# Fitting a minibinder to a Burkholderia DUF6484 protein

The surface this binder covers combines the target's N-terminal helix with neighbouring strands and loops, a mix of hydrophobic side chains, charges and exposed backbone. The target is a DUF6484 domain-containing protein from the Burkholderia cepacia complex, and the binder is a helical miniprotein of 88 residues.

Target sequence: MGVAEHIAALSAQSDQRTAELVLGTIVKVESNHGVWIDYADNPYRTPLVAICTTSVATVDVGREVVLAFVQGDPGRPVLMGLLRRHGAKNQVESEAGVHAAMPAPDTATAPETSHVCFEAVETMTLKCGRASLTLNKDGRVIVRGTNVATYADGTLRLRGAVVELN

Starting binder: MKWLKELNIGMRIFYKHFMKKPGFSEETKKLAEKYYNAFLAAEDYVDFKEYLKKELDKTSDIDIKNFLIQMIYIIELGLEEKKEEEKQ

Predicted structure:
């Protein structure tokens, strides 16, 4: 099928309108403003950039989403939300990674996963007001707060080439 | 050259179809027309594809992003046909 015939077929297919919601998948997320999605029978034959009603991060790549379409136009997708999964391995770590960023209590109630990993290219920060935990790619770990406390039921071990105290 | 004729016809079909759609702003239509006219003036489609990728990164209009993505796709189809014709 030549290019002209192929594009004519795509154009004809893309004229069909749908009022129904469609399930799609996040294909990639780019820092320069693109949440790319795809869905079954996409007449454009390539991922599309969606209008988003909610935050989407790189960790969400591969997740199912609910799509609507501006004026029913299959070339104008709106990402209405990320789909939640019941019972299976998707329920705990995938959904907790970007949003709440409070891993201990909720993660502890999901015994099916023994390892949760969050990863960023340059810097990762957990912050609540004046309190923060920051990880940098150069290996620095910084804990800040108006009061900082560390407790262990067993050993609290501090090891470094240099340990500085007040 | 069959590949070039097919590319130009395919791009025209896509562009005319896009411009017939209701609901695009006048600014979106002006940008689409700008990029289509740039395609008509292009002499090197490998270079023009790279130009479109840079423009894709710059624009904040999602409808234009998807318009440019389709232009790139159509150019890639045309370049694939060029490559096949040159092997014969």
């Amino acid at each position: 099928m030549g290019v002209a015939e192929h594009i004519a077929a795509l154009s004809a297919q893309s004229d069909q309108r749908t009022a129904e919601l469609v399930l799609g998948t996040i294909v990639k997320v780019e820092s320069n403003h693109g949440v790319w999605i795809d869905y079954a029978d996409n007449p454009y034959r390539t991922p599309l950039v969606a209008i988003c009603t909610t935050s989407v991060a790189t960790v969400d790549v591969g997740r199912e989403v609910v799509l609507a379409f501006v004026q029913g136009d299959p070339g104008r997708p709106v990402l209405m939300g990320l789909l939640r999964r019941h019972g299976a391995k998707n329920q705990v770590e995938s959904e907790a990674g970007v949003h709440a960023a409070m891993p201990a209590p909720d993660t502890a109630t999901a015994p099916e996963t023994s390892h949760v990993c969050f990863e960023a290219v340059e810097t990762m920060t957990l912050k609540c007001g004046r309190a923060s935990l920051t990880l940098n790619k150069d290996g620095r770990v910084i804990v800040r707060g108006t009061n900082v406390a560390t407790y262990a039921d067993g050993t609290l071990r501090l090891r470094g080439a240099v340990v500085e105290l007040n | 050259m069959k590949w070039l004729k097919e590319l130009n016809i395919g791009m025209r079909i896509f562009y005319k179809h896009f411009m017939k759609k209701p609901g695009f702003s006048e600014e979106t239509k002006k940008l689409a027309e700008k990029y289509y006219n740039a395609f008509l003036a292009a002499e090197d489609y490998v270079d023009f594809k790279e130009y479109l990728k840079k423009e894709l990164d710059k624009t904040s209009d999602i409808d234009i992003k998807n318009f440019l993505i389709q232009m790139i796709y159509i150019i890639e189809l045309g370049l694939e046909e060029k490559k096949e014709e040159e092997k014969q």

All structures and outcomes here come from computation, and none from an experiment. Each step makes substitutions in the incumbent, the best binder so far, and is judged against it.

## Step 1

Binder His17 hydrogen-bonds to target Ser11 and Asp15, while binder Ile74 and Leu77 touch target Ile7 and Val3, respectively. Are H17E, I74F and L77I bad news for binding?

No, the prediction is neutral, and the incumbent stays. Glu17 only grazes the target, but Phe74 adds target Val3 and Ile77 adds target Gly2 and His6. The extra packing may offset the lost hydrogen bonds.

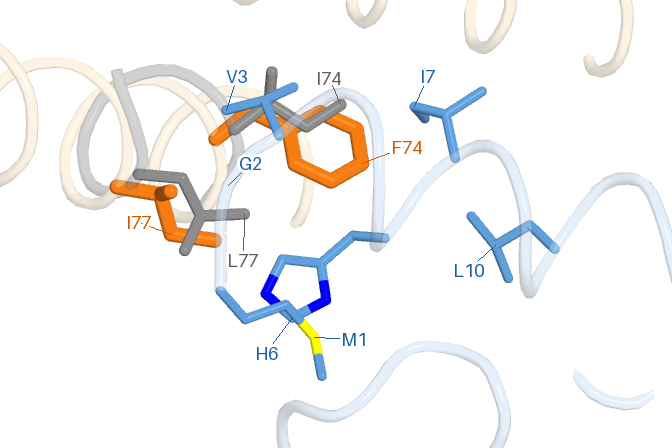
L77I and I74F beside target Val3, His6 and Ile7, with old side chains gray, new ones orange and target residues blue. Dashes in these pictures mark polar contacts in a single prediction; the text follows the consensus of the predictions, so the two can differ.

## Step 2

Binder Glu6 hydrogen-bonds to the backbone of target Val3 and Ala4, Asp57 lies near target Glu30, and Lys65 meets target His33 and Val49. Would E6N, D57S and K65M be an upgrade?

No, more of a wash in the model, so none is kept. Asn6 touches target Ala4, Ser57 brushes target Asn32, and Met65 retains target Val49. Relief of charge repulsion may balance the lost bonds.

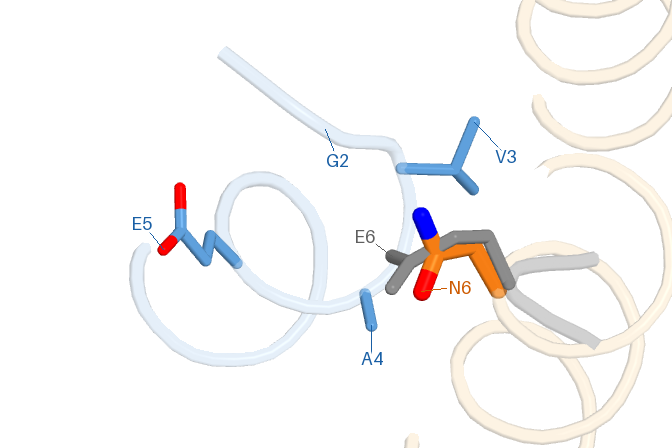
E6N beside target Val3 and Ala4.

## Step 3

Binder Lys16 and Lys53 have no lasting target contact, while His17 bonds to target Ser11 and Asp15. Is binding gained or reduced with K16E, H17L and K53E?

Gained, by prediction, and this becomes the incumbent. Leu17 rests against target Leu10, Ser11 and Ser14, while neither new glutamate engages the target. Nonpolar packing may suit this helix face, although the change in overall charge could also contribute.

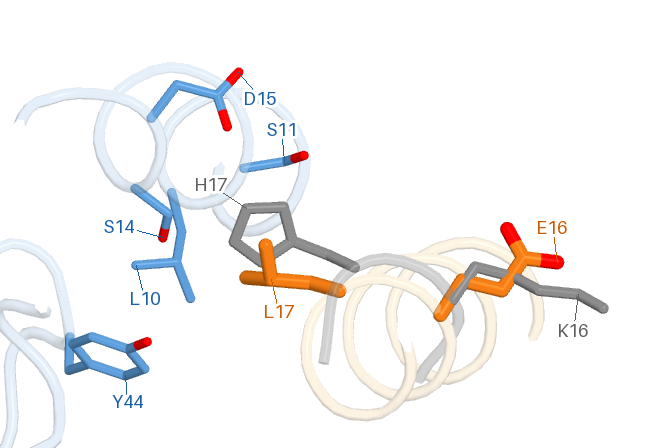
H17L and K16E with target Leu10, Ser11 and Ser14.

## Step 4

Binder Gly23 skims target Gln71 and Arg76, Ile74 contacts target Ile7, and Gly78 just reaches target Val3. Are G23I, I74W and G78Y bad news for binding?

Yes, predicted binding suffers greatly, and the incumbent stands. Trp74 spreads over target Val3, His6 and Ile7, but binder Ile23 and Tyr78 find no steady partner, and Leu17 loses target Ser11. Tryptophan may be too bulky, or replacing the glycines may strain the binder.

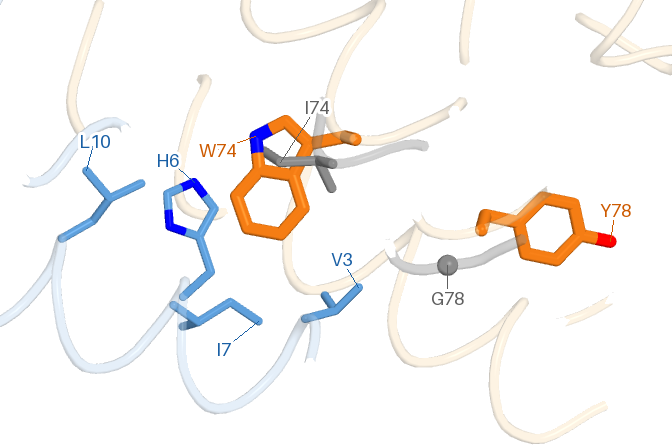
I74W and G78Y with target Val3, His6 and Ile7.

## Step 5

Binder Phe24 leans on target Arg76, while binder Asn66 and Glu81 hydrogen-bond to the target backbone at Val49 and Val3, respectively. Suppose F24Y, N66F and E81Y go in: is that an upgrade?

No, a large predicted downgrade, and it is dropped. The variant cannot be placed reliably on the target, so no new contacts can be read. Losing the backbone bonds is a plausible cause.

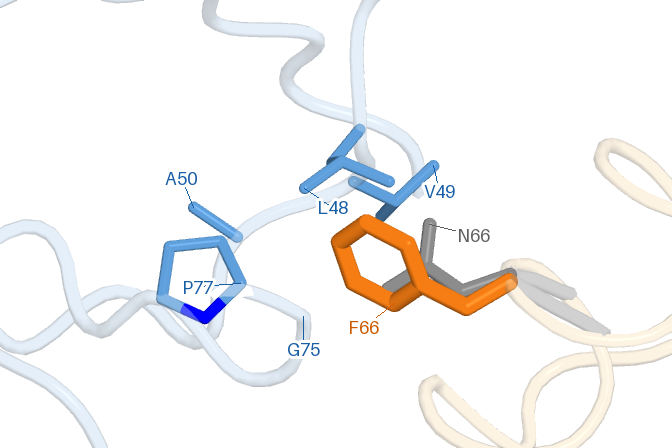
N66F, laid onto the earlier design's pose, with target Leu48, Val49 and Pro77.

## Step 6

Binder Lys21 forms a salt bridge with target Asp73 and a hydrogen bond with target Tyr44, while Glu81 holds the backbone of target Val3. Is binding gained or reduced with K21F and E81K?

Reduced, in the model, so the incumbent remains. Phe21 touches target Ser14 and Asp73 but cannot make lysine's polar bonds, and Lys81 has no stable hold on the target. Either loss could explain the decline.

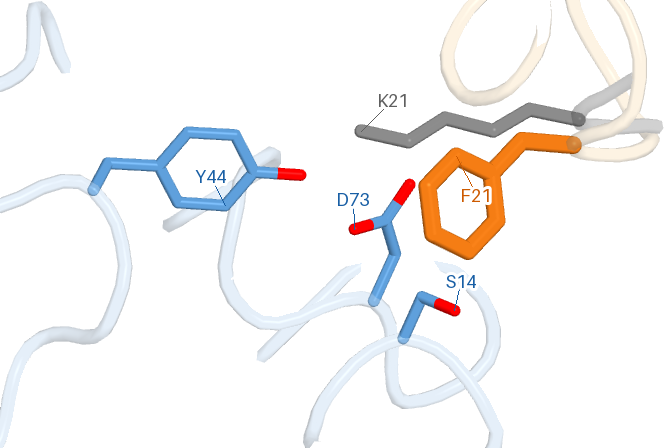
K21F with target Ser14, Tyr44 and Asp73.

## Step 7

Binder Ile13 touches target Ile7, Phe24 touches target Arg76, and Lys65 hydrogen-bonds to target His33. Are I13L, F24H and K65M bad news for binding?

No, the computed news is neutral, and nothing is carried forward. Binder Leu13 and His24 keep the same partners, and Met65 lies against target His33 and Val49 without the bond. Preserved packing seems sufficient here.

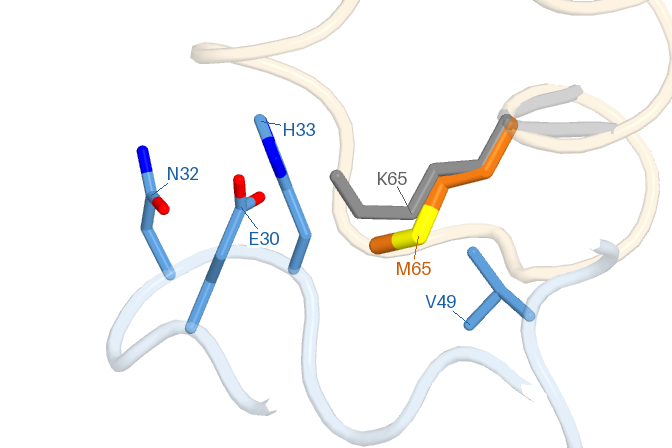
K65M with target Asn32, His33 and Val49.

## Step 8

Binder Glu6 bonds to the backbone of target Ala4, and Ile13 sits against target Ile7. Would swapping in E6A and I13K be an upgrade?

Yes, a predicted upgrade, and both join the incumbent. Ala6 only brushes target Val3, while Lys13 still meets target Ile7, presumably through its hydrocarbon stem. The contacts do not explain the gain, though alanine's preference for helices might help.

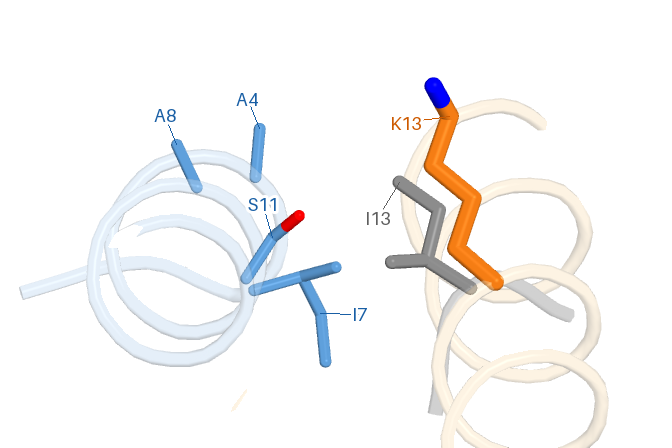
I13K with target Ile7, Ala8 and Ser11.

## Step 9

Binder Asn8 has no steady partner, Asp57 grazes target Asn32, and Asp63 forms a salt bridge with target Arg76. Is binding gained or reduced with N8Q, D57S and D63Y?

Gained, the model says, giving a new incumbent. Binder Gln8 stays unengaged, Ser57 meets target His33, and Tyr63 lies against target Ile51 and Arg76. Binder Pro22 now touches target Gln71 and bonds through its backbone to target Arg76. This broader contact may outweigh the salt bridge, though no substitution is tested alone.

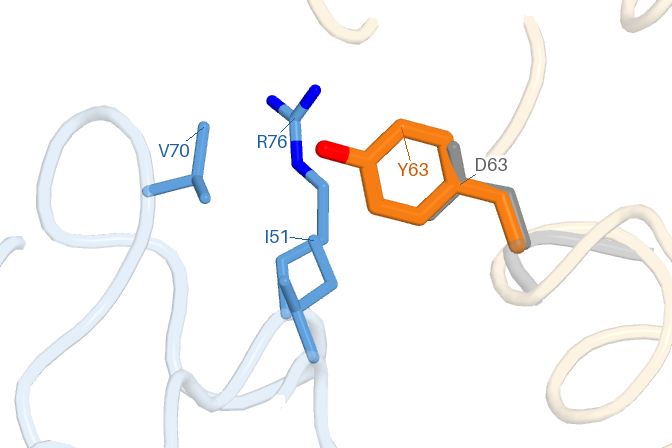
D63Y with target Ile51, Val70 and Arg76.

## Step 10

Binder Ile62 covers target Val49 and Ile51, Tyr63 covers target Ile51 and Arg76, and Gln70 hydrogen-bonds to target His6, Thr46 and the Tyr44 backbone. Are I62P, Y63D and Q70E bad news for binding?

Yes, modelled binding falls sharply, and all are discarded. Pro62 loses target Val49, and Glu70 bonds only to target His6. Binder Asp63 regains its salt bridge, but Pro22 lets go of the target. Lost packing probably matters, as may glutamate's lack of an amide hydrogen-bond donor.

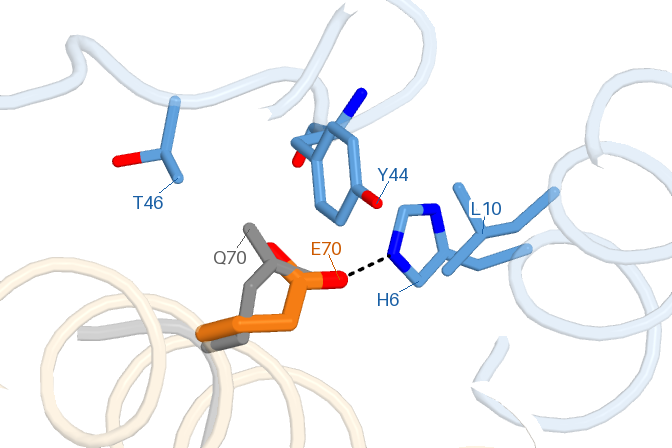
Q70E with target His6, Tyr44 and Thr46.

## Step 11

Binder Lys21 links target Tyr44 and Asp73, Tyr63 rests on target Ile51 and Arg76, and Glu81 bonds to target Val3. Would K21R, Y63F and E81M be an upgrade?

No, a predicted downgrade, leaving the incumbent in place. Binder Arg21 keeps the salt bridge but trades target Tyr44 for the Ser14 backbone. Binder Phe63 keeps tyrosine's partners, and Met81 touches target Gly2 and Val3 without bonding. The particular hydrogen bonds may matter more than contact alone.

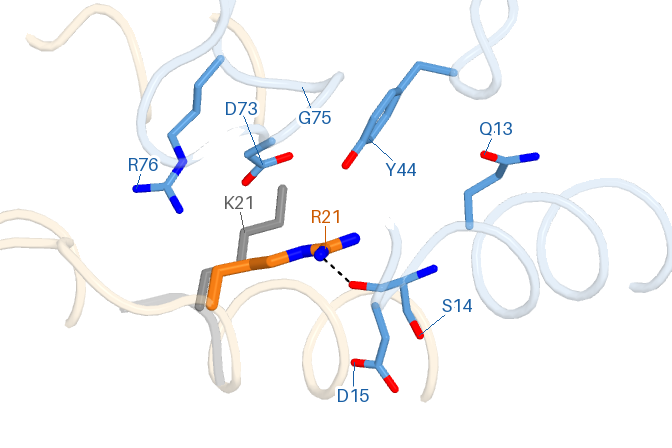
K21R with target Ser14, Tyr44 and Asp73.

## Step 12

Binder Ile69 contacts target Trp36 and Thr46, Ile74 contacts target Val3 and Ile7, and Glu81 holds the start of the target helix. Is binding gained or reduced with I69V, I74K and E81R?

Greatly reduced, by prediction, so the incumbent holds. Binder Val69 keeps its partners, but the pose shifts: Lys74 bonds to the backbone of target Ala12, and Arg81 meets target His6. A charge probably suits the hydrophobic patch poorly, and a helix's N-terminal end generally prefers acidic neighbours.

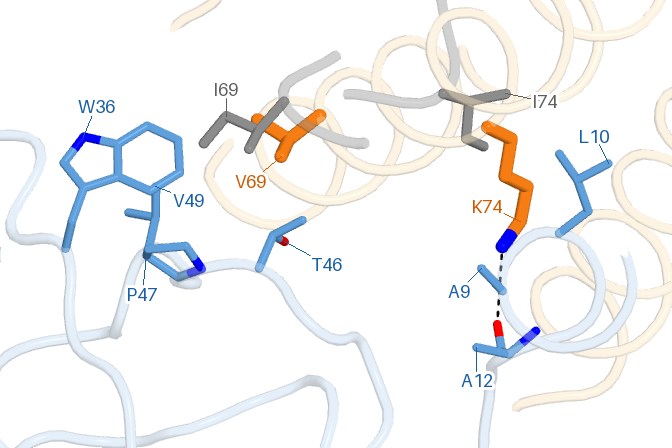
I69V and I74K with target Ala12, Trp36 and Thr46.

## Step 13

Binder Lys13 touches target Ile7, while Asn66 nestles against target Leu48 and Val49, bonding to the latter's backbone. Are K13M and N66F bad news for binding?

Yes, expected binding suffers badly, and neither is kept. Met13 retains target Ile7, while Phe66 meets target Tyr44 and Leu48 and gives up Val49. Since step 5 also includes N66F, the lost backbone bond and added bulk are the likelier causes.

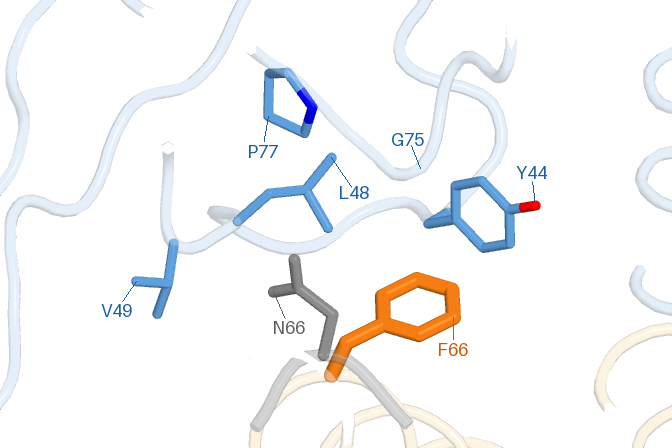
N66F with target Tyr44, Leu48 and Val49.

## Step 14

Binder Ser57 touches target His33, and Ile74 touches target Val3 and Ile7. Suppose S57L and I74F go in: is that an upgrade?

No, a computed wash, and the incumbent stays. Leu57 merely skims target Asn32, while Phe74 adds target His6 and Leu10. As in step 1, phenylalanine appears tolerated, but more contact need not mean a better design.

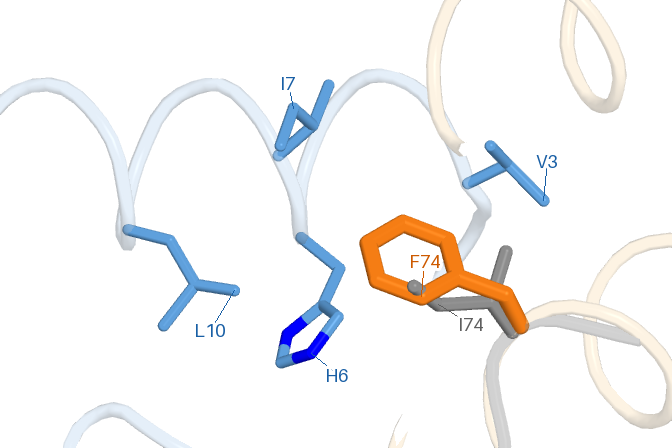
I74F with target Val3, His6, Ile7 and Leu10.

## Step 15

Binder Phe24 and Tyr63 both touch target Arg76, and Lys65 bonds to the backbone of target Asn32. Is binding gained or reduced with F24Y, Y63D and K65M?

Reduced, in the prediction, so the variant is set aside. Binder Tyr24 and Met65 preserve their packing, though the backbone bond goes. Asp63 pairs with target Arg76 but loses target Ile51, and binder Pro22 again disengages. With K65M tolerated in steps 2 and 7, suspicion falls on Y63D, without clearing F24Y.

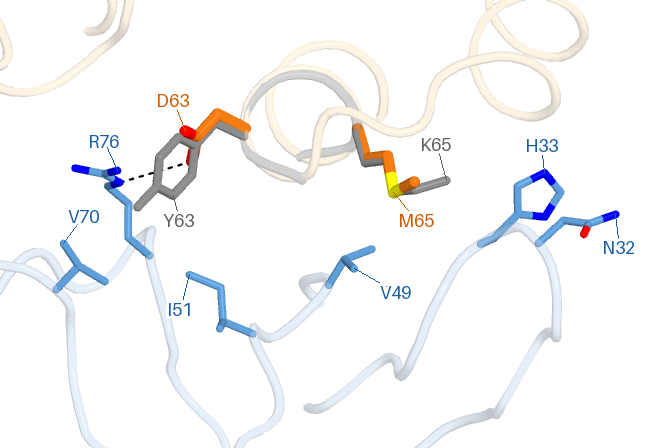
K65M and Y63D with target His33, Val49, Ile51 and Arg76.

## Step 16

Binder Gly10 grazes target Val3 and Ile7, Pro22 engages target Gln71 and Arg76, and Glu81 bonds to target Val3. Are G10V, P22Q and E81W bad news for binding?

Yes, predicted binding drops steeply, and the incumbent remains. Val10 meets target His6 and Ile7, Gln22 retains only target Arg76, and Trp81 bonds instead to the backbone of target Met1. Binder Gln70 loses its bonds to target His6 and Thr46, suggesting that added bulk disturbs the fit.

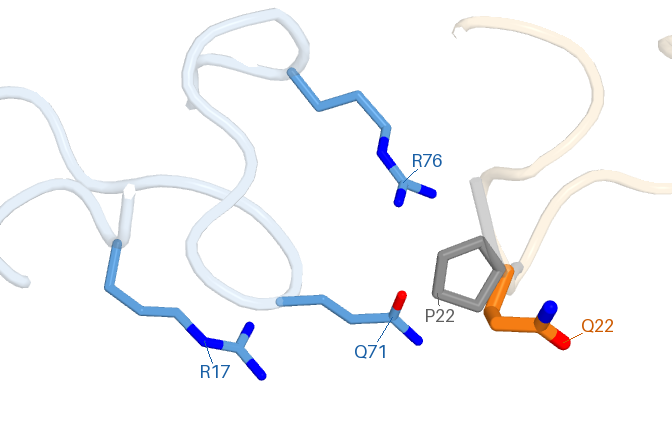
P22Q with target Arg17, Gln71 and Arg76.

## Step 17

Binder Lys21 bonds to target Tyr44 and Asp73, Thr59 has no lasting target contact, and binder Tyr73 spans target His6, Arg45 and Thr46. Would K21S, T59N and Y73Q be an upgrade?

No, a large modelled downgrade, and none is kept. Ser21 scarcely reaches target Asp73, and binder Asn59 stays unengaged. Gln73 bonds to the backbone of target Arg45 but leaves His6, and binder Gln70 loses its bond to target Thr46. Losing the salt bridge and the ring may both count.

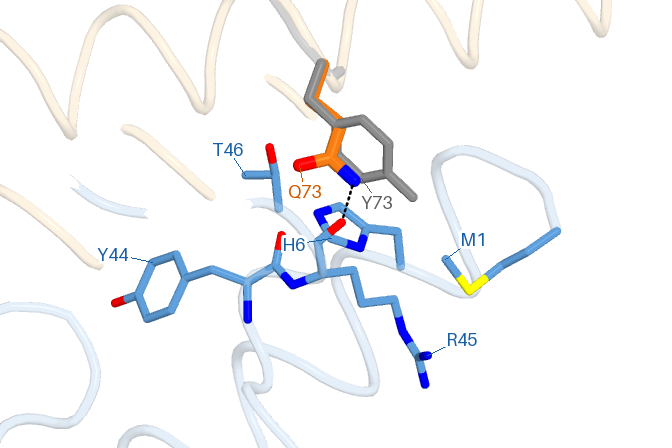
Y73Q with target His6, Arg45 and Thr46.

## What does this target want from a binder?

The best design comes from step 9 and is predicted to bind far better than the start. It carries E6A, N8Q, I13K, K16E, H17L, K53E, D57S and D63Y.

Final binder: MKWLKALQIGMRKFYELFMKKPGFSEETKKLAEKYYNAFLAAEDYVDFKEYLEKELSKTSDIYIKNFLIQMIYIIELGLEEKKEEEKQ

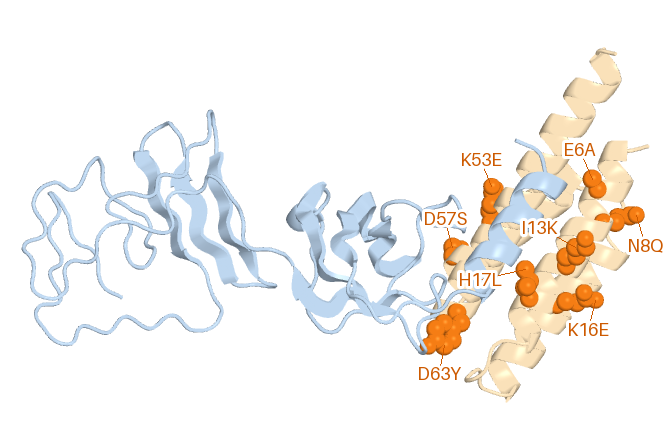
The final complex, with the target pale blue, the binder pale orange and side chains that differ from the start as orange spheres.

The binder's fourth helix carries most of this confidently modelled interface. The predictions favor amides at binder positions 66 and 70 to bond with the target backbone, tyrosines at 63 and 73 for broad packing, and glutamate at 81 by the start of the target helix. Hydrophobic side chains at 62, 69 and 74 cover target Val49, Trp36 and Ile7, respectively. Elsewhere on the binder, the predictions favor Leu17 against the target helix, Lys21 between target Tyr44 and Asp73, and Pro22 beside target Gln71, while position 65 accepts lysine or methionine.

They disfavor phenylalanine at 66, lysine or tryptophan at 74, replacing binder Lys21 or Glu81, and enlarging the glycines near the interface. Because substitutions always come in groups, each of these preferences remains an inference.